Minibinder design against a pentapeptide repeat-containing protein from an unclassified Mesorhizobium

Target sequence: MRAREIQRSNFQGANLTNVDFTKAELGRAQFHDADISGSRFSFANLARADFRGATFTAPIDFDRAFFFLTRIEGVDLSNSAGLSQWQLNMACGDARTELPSGLTRPEDWPCQFQQE

Starting binder: NKTKKALALFKTKEERLEFLKTFLEYIKKEEADSKEFYEENGGDDEEELEELKHDQEVIKFLKKLIKKEESQ

Computed backbone of the complex, before any changes:
């Protein structure tokens, strides 16, 4: 567990404004109720990371971030930078997830506990 | 499935292989983390075991897709 401190990190309620997480290994990290305004997740591994309840009032950079089963239910991503449709197709959002213009809500939202 | 839906957005063989190989690299890291976590917790965490098995199946699937793309 110690060798994977950045993976599975618990940032619940943390002030993470303007943090550079470029290329960070953040698999299963918990961002519930964290303030991530202005942070960069470019090329970060966000597999199974949880953004539910995270707040951001400045743009978040998700360019090329890896969203495999990343939890974004109820998250307002409309002001996010660098998001592409392939990232959303891999993520888990719901009807309340807000998307940048030009992107569409995948039909397989919300995720079921299935083999994807 | 999610992998195929994301893959369909890439127009060239080179782009599809890059996506698949990058995905494989990242999911292998997640599988290694899941395996270590499961073993460190006594090997009886059923939820973690399910996630580990899922990652292993995704790895097998990605390897098959990469092989198929390289053979075309």
């Amino acid at each position: 567990m110690r060798a994977r401190e950045i993976q599975r990190s618990n940032f619940q309620g943390a002030n993470l404004t303007n943090v550079d997480f470029t290329k960070a290994e953040l698999g299963r990290a918990q961002f519930h109720d964290a303030d991530i305004s202005g942070s960069r997740f470019s090329f970060a591994n966000l597999a199974r990371a949880d953004f539910r309840g995270a707040t951001f009032t400045a743009p978040i950079d998700f360019d090329r971030a890896f969203f495999f089963l990343t939890r974004i239910e109820g998250v307002d991503l409309s002001n996010s930078a660098g998001l592409s449709q392939w990232q959303l197709n891999m993520a888990c959002g719901d009807a309340r997830t807000e998307l940048p213009s030009g992107l569409t809500r995948p039909e397989d939202w919300p995720c079921q506990f299935q083999q994807e | 499935n999610k992998t195929k839906k994301a893959l369909a957005l890439f127009k060239t063989k080179e782009e599809r292989l890059e996506f698949l190989k990058t995905f494989l690299e990242y999911i292998k890291k997640e599988e290694a983390d899941s395996k270590e976590f499961y073993e460190e917790n006594g090997g009886d965490d059923e939820e973690e075991l399910e996630e580990l098995k899922h990652d292993q199946e995704v790895i097998k699937f990605l390897k098959k897709l990469i092989k198929k793309e390289e053979s075309q």

All structures and effects on binding described here are computed, not measured.

The first design carries K2A and D33I. Predicted binding is greatly diminished, so the starting binder remains the incumbent. In its first helix, Lys2 lies against target Leu69 and Met90, hydrogen-bonds to the target backbone and pairs with Asp108. In its second, Asp33 pairs with target Arg4, Arg8 and Arg28. Neither replacement can form salt bridges, which may be why no reliable binding mode emerges.

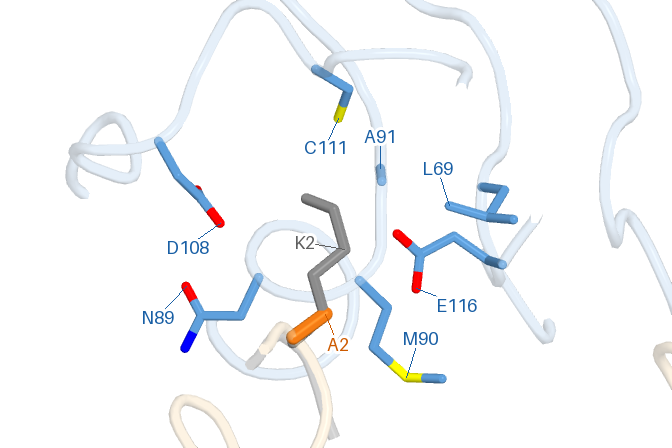
K2A near target Leu69, Met90 and Asp108, with the old side chain gray, the new one orange and target residues blue. Each close-up shows one of several predicted models, with close polar atoms joined by dashes; the discussion ignores those that don't recur across predictions.

Given E30Q and D55E, predicted binding drops, and the incumbent stays. Binder Gln30 still touches target Ala47 but loses the glutamate's salt bridge to Arg28 and hydrogen bonds to Gln7 and Asn45. In the third helix, Glu55 reaches target Arg28 as well as Arg48, so position 30 is the likelier source of the loss.

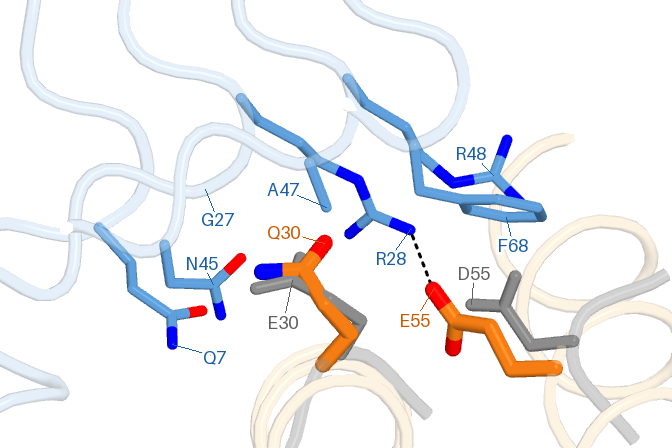
E30Q and D55E with target Gln7, Arg28, Asn45 and Arg48.

For E48P with D55G, the predicted outcome is a loss of affinity, and both are discarded. Binder Pro48 gives up salt bridges to target Arg8 and Arg28, while Gly55 only grazes Arg48, the aspartate's former partner. Proline and glycine also tend to destabilize helices, which may add to the cost.

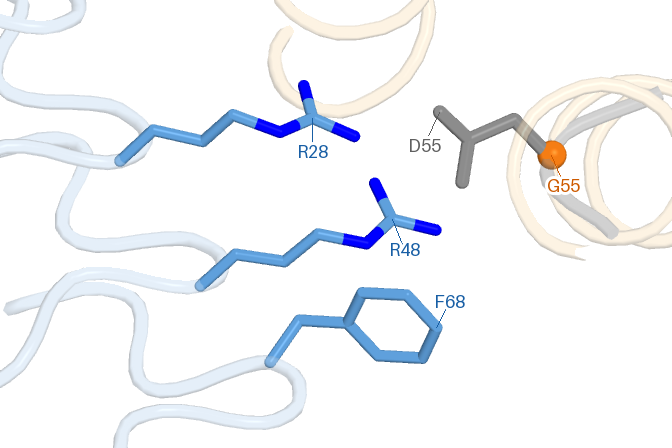
D55G with target Arg28, Arg48 and Phe68.

The computed verdict on K28E with E47K is improved binding, and this design becomes the incumbent. Binder position 28 makes no lasting target contact before or after, and Lys47 only brushes target Glu116. Binder Glu51 gains a salt bridge to target Arg48, but the substituted residues' own contacts do not explain the gain.

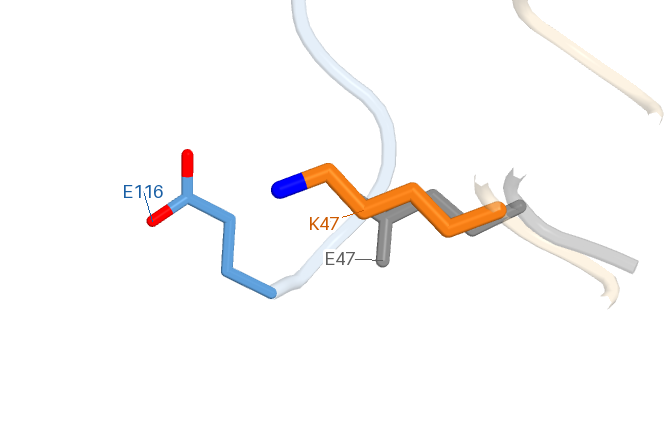
E47K with target Glu116.

The K2V and F10L variant is predicted to be severely impaired in binding and is set aside. Binder Val2 touches target Asn89 and Met90 but lacks the lysine's backbone hydrogen bonds and its bridge to Asp108. In the loop after the first helix, Leu10 loses the phenylalanine's contact with target Trp86. Binder Ala6 and Leu9 also shed contacts, suggesting that the whole helix loosens.

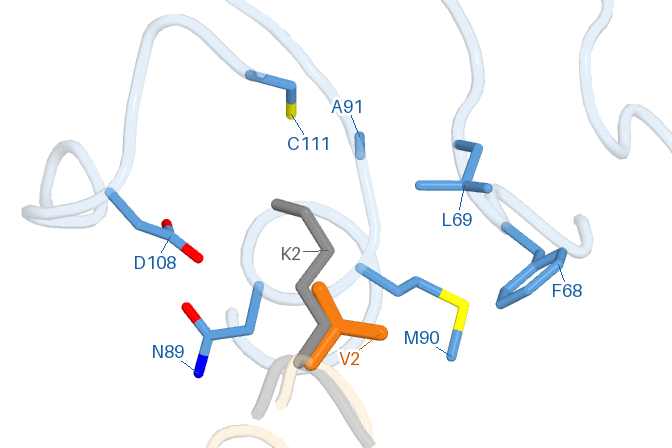
K2V with target Leu69, Asn89, Met90 and Asp108.

Here F23M and E51Q are examined. Predicted binding is essentially unaffected, and the incumbent is retained. In the second helix, binder Met23 covers the same hydrophobic patch as the phenylalanine: target Phe66, Phe68 and Met90. Gln51 trades salt bridges with target Arg28 and Arg48 for a hydrogen bond to Arg28 while still resting on Arg48. Preserved packing plausibly accounts for the tolerance.

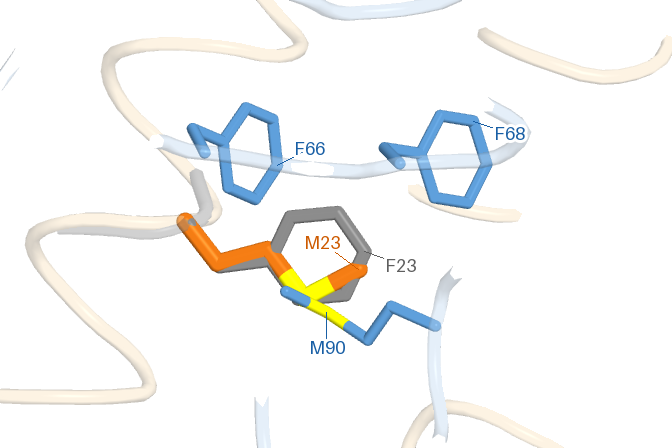
F23M with target Phe66, Phe68 and Met90.

With K5R and F23L, modelled binding falls, and neither is kept. Binder Arg5 retains the backbone hydrogen bond to target Asn89 and switches its salt bridge from Glu107 to Asp108. Leu23 touches target Phe66 and Met90 but misses Phe68, which phenylalanine and methionine both reach. Its shorter reach may be the problem, although binder Lys2 also loses its hydrogen bond to target Asn89.

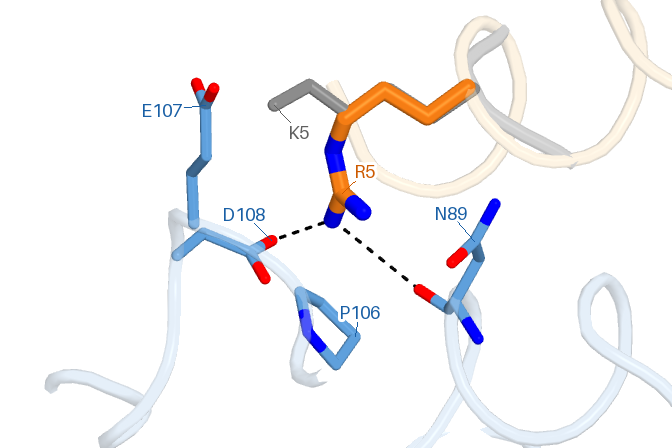
K5R with target Asn89, Glu107 and Asp108.

Next come F23Y and D33W. The predicted outcome is a large loss of affinity, leaving the incumbent in place. The variant has no dependable pose, so its contacts are unknown. Binder Tyr23 would bring a hydroxyl to the target's hydrophobic patch, and Trp33 would put a bulky ring where an acid pairs with target Arg8. Either could be responsible.

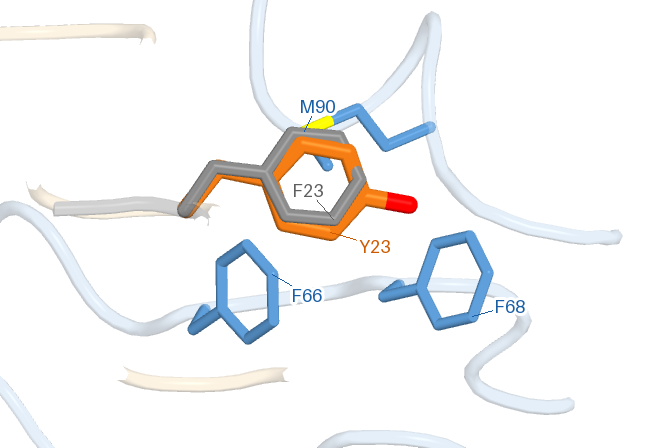
F23Y laid onto the incumbent's pose, with target Phe66, Phe68 and Met90.

The verdict on E51D with D55E is roughly unchanged predicted binding, and the incumbent stands. Binder Asp51 still pairs with target Arg28 and Arg48, and Glu55 keeps Arg48, though both it and binder Glu30 lose their bridges to Arg28. The long, flexible arginines seem to accept acids of either length. This also supports E30Q as the costlier partner of D55E earlier.

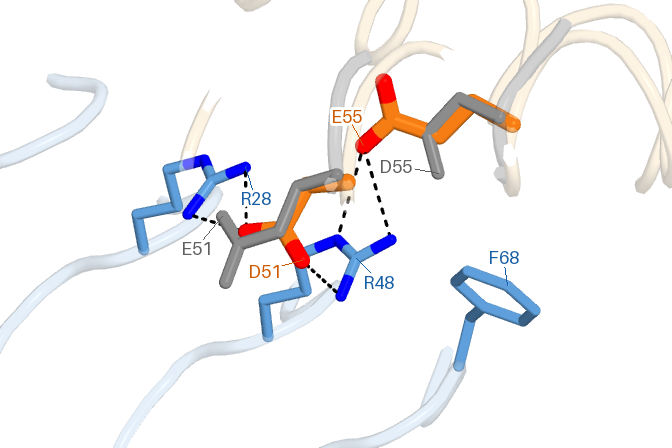
E51D and D55E with target Arg28 and Arg48.

Binding-wise, the L9S and E48Q variant is predicted to be impaired, and it is dropped. Binder Ser9 scarcely reaches target Gln85 and Trp86, against which the leucine packs. Gln48 loses the salt bridge to target Arg8, and binder Glu51 lets go of target Arg48. Lost packing and lost charge pairing may both contribute.

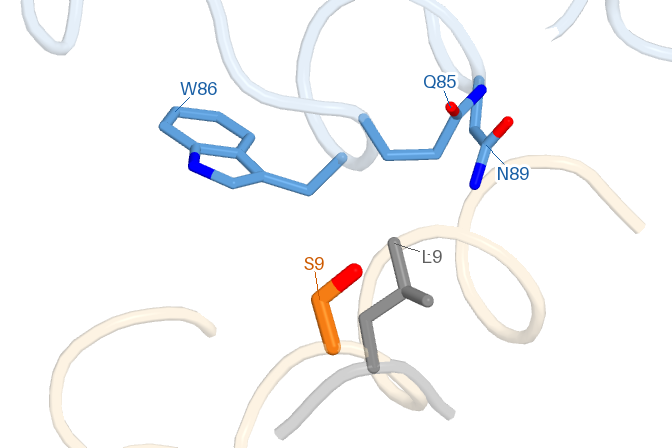
L9S with target Gln85 and Trp86.

Here K5Y and E50R are examined. Predicted binding is sharply diminished, and both are rejected. In the incumbent, binder Lys5 pairs with target Glu107 and Glu50 rests against target Gln114, but the variant cannot be placed with confidence. Tyr5 might crowd the first helix, or Arg50 might weaken the acidic third helix's attraction to the target's arginines.

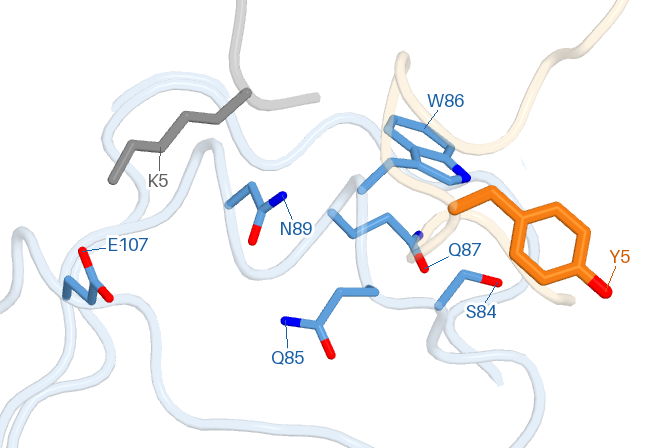
K5Y laid onto the incumbent's pose, with target Trp86, Asn89 and Glu107.

Given F10L and Y26L, expected binding drops steeply, so the incumbent holds. Binder Leu10 again fails to engage target Trp86, and Ala6 loses Trp86 and Met90. In the second helix, Leu26 keeps target Phe66 but loses the tyrosine's contact with Asn45 and hydrogen bond to the Phe43 backbone. Both F10L designs fare badly, which implicates that substitution without isolating it.

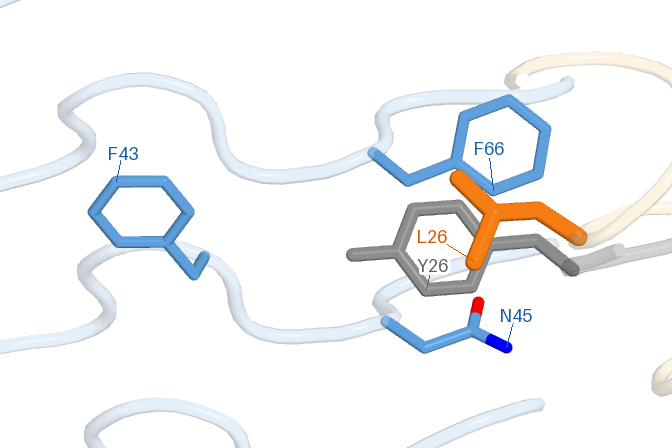
Y26L with target Phe43, Asn45 and Phe66.

For F10A with D33N, the prediction is a loss of affinity, and neither is carried forward. Binder Ala10 still touches target Trp86, but Ala6 again loses Trp86 and Met90, hinting that Phe10 helps seat the first helix. Asn33 hydrogen-bonds to target Gln7 but, being neutral, forfeits the salt bridge to Arg8.

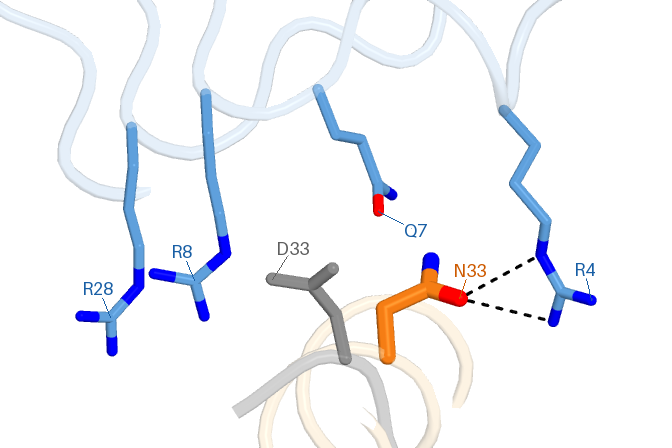
D33N with target Gln7 and Arg8.

The computed verdict on L9N with Y26N is improved binding, making this design the incumbent. Binder Asn9 keeps the packing against target Gln85 and Trp86 that serine largely loses. Asn26 retains target Asn45 and Phe66, and a backbone hydrogen bond with Asn45 replaces the one to Phe43. Small amides may suit these partly polar sites, though neither substitution can be credited alone.

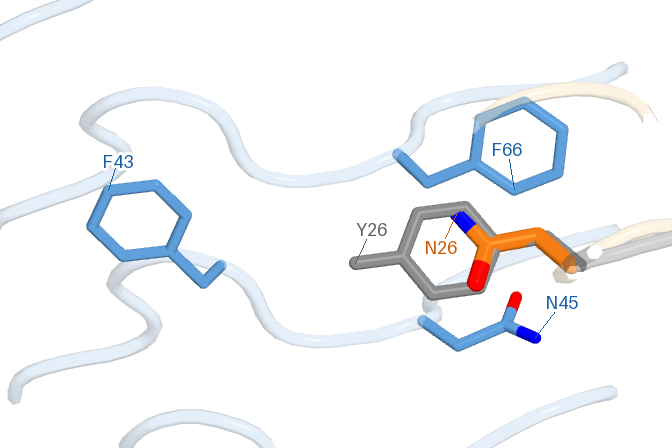
Y26N with target Phe43, Asn45 and Phe66.

The K5A and F37W variant is about unchanged in predicted binding and is not adopted. Binder Ala5 keeps both the packing and the backbone hydrogen bond with target Asn89, so the lysine side chain appears dispensable. In the second helix, Trp37 lies against target Arg8 as the phenylalanine does, and either ring suits an arginine's flat, charged end.

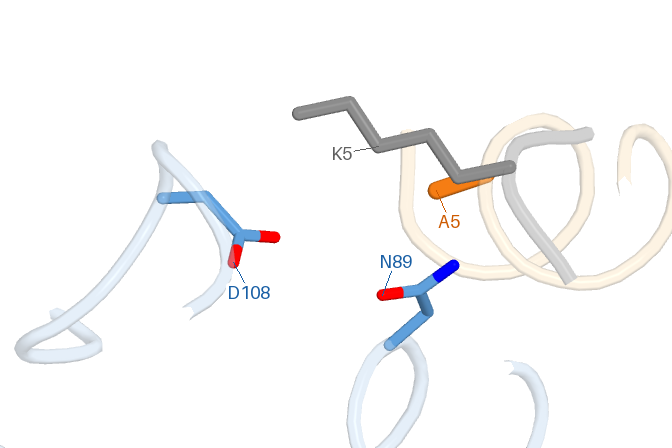
K5A with target Asn89 and Asp108.

Here K2S and V58L are examined. Predicted binding is diminished, and the incumbent stays. Binder Ser2 makes only glancing contact with target Asn89 and Met90, losing Leu69, the Ala91 hydrogen bond and the Asp108 salt bridge. In the third helix, Leu58 packs against target Phe68 more fully than valine does, but binder His54 loses that same contact. The loss of Lys2 is the likelier cause.

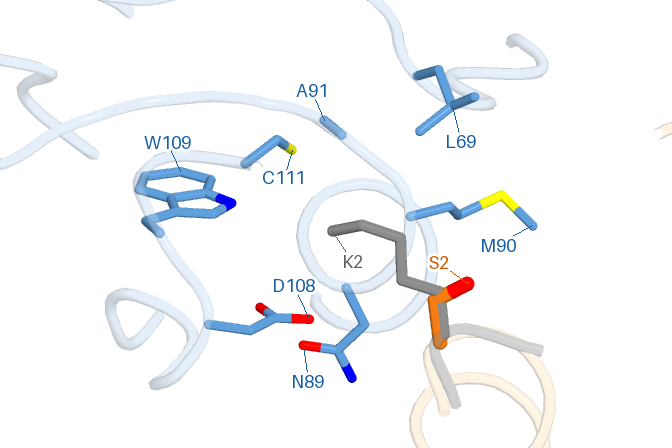
K2S with target Leu69, Met90, Ala91 and Asp108.

The best design overall carries K28E, E47K, L9N and Y26N. It has a confidently modelled interface and is predicted to bind far better than the starting binder.

Final binder: NKTKKALANFKTKEERLEFLKTFLENIEKEEADSKEFYEENGGDDEKELEELKHDQEVIKFLKKLIKKEESQ

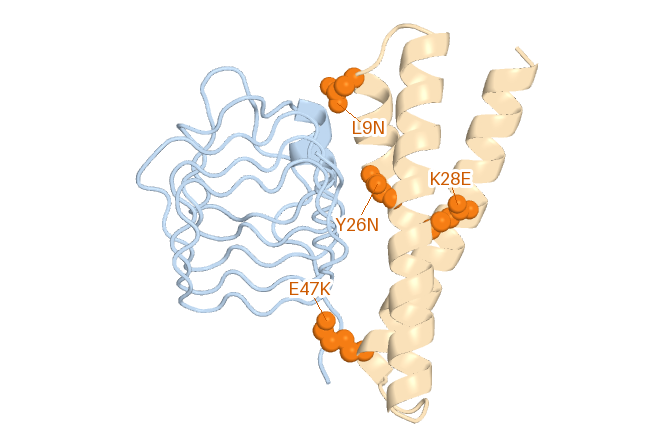
The final complex, with the target pale blue, the binder pale orange and side chains that differ from the start as orange spheres.

Because every design pairs substitutions, the preferences at single positions are inferences. The predictions favor hydrophobic cover for target Phe66, Phe68, Trp86 and Met90, supplied by binder Ala6, Phe10, Phe19, Phe23, Ile27 and His54. Position 23 accepts phenylalanine or methionine. At one edge they favor binder Lys2, which combines packing with a salt bridge to target Asp108, and they favor the asparagine pair at binder positions 9 and 26.

Facing target Arg8, Arg28 and Arg48, the predictions favor acids at binder positions 30, 33, 48 and 55 and an aromatic ring at 37. Position 51 tolerates glutamate, aspartate or glutamine, and position 5 lysine or alanine. Changes to avoid, judging by the designs that contain them, are shortening Lys2, replacing Phe10, putting leucine or tyrosine at 23, serine at 9 or leucine at 26, and removing the charge at 30, 33 or 48.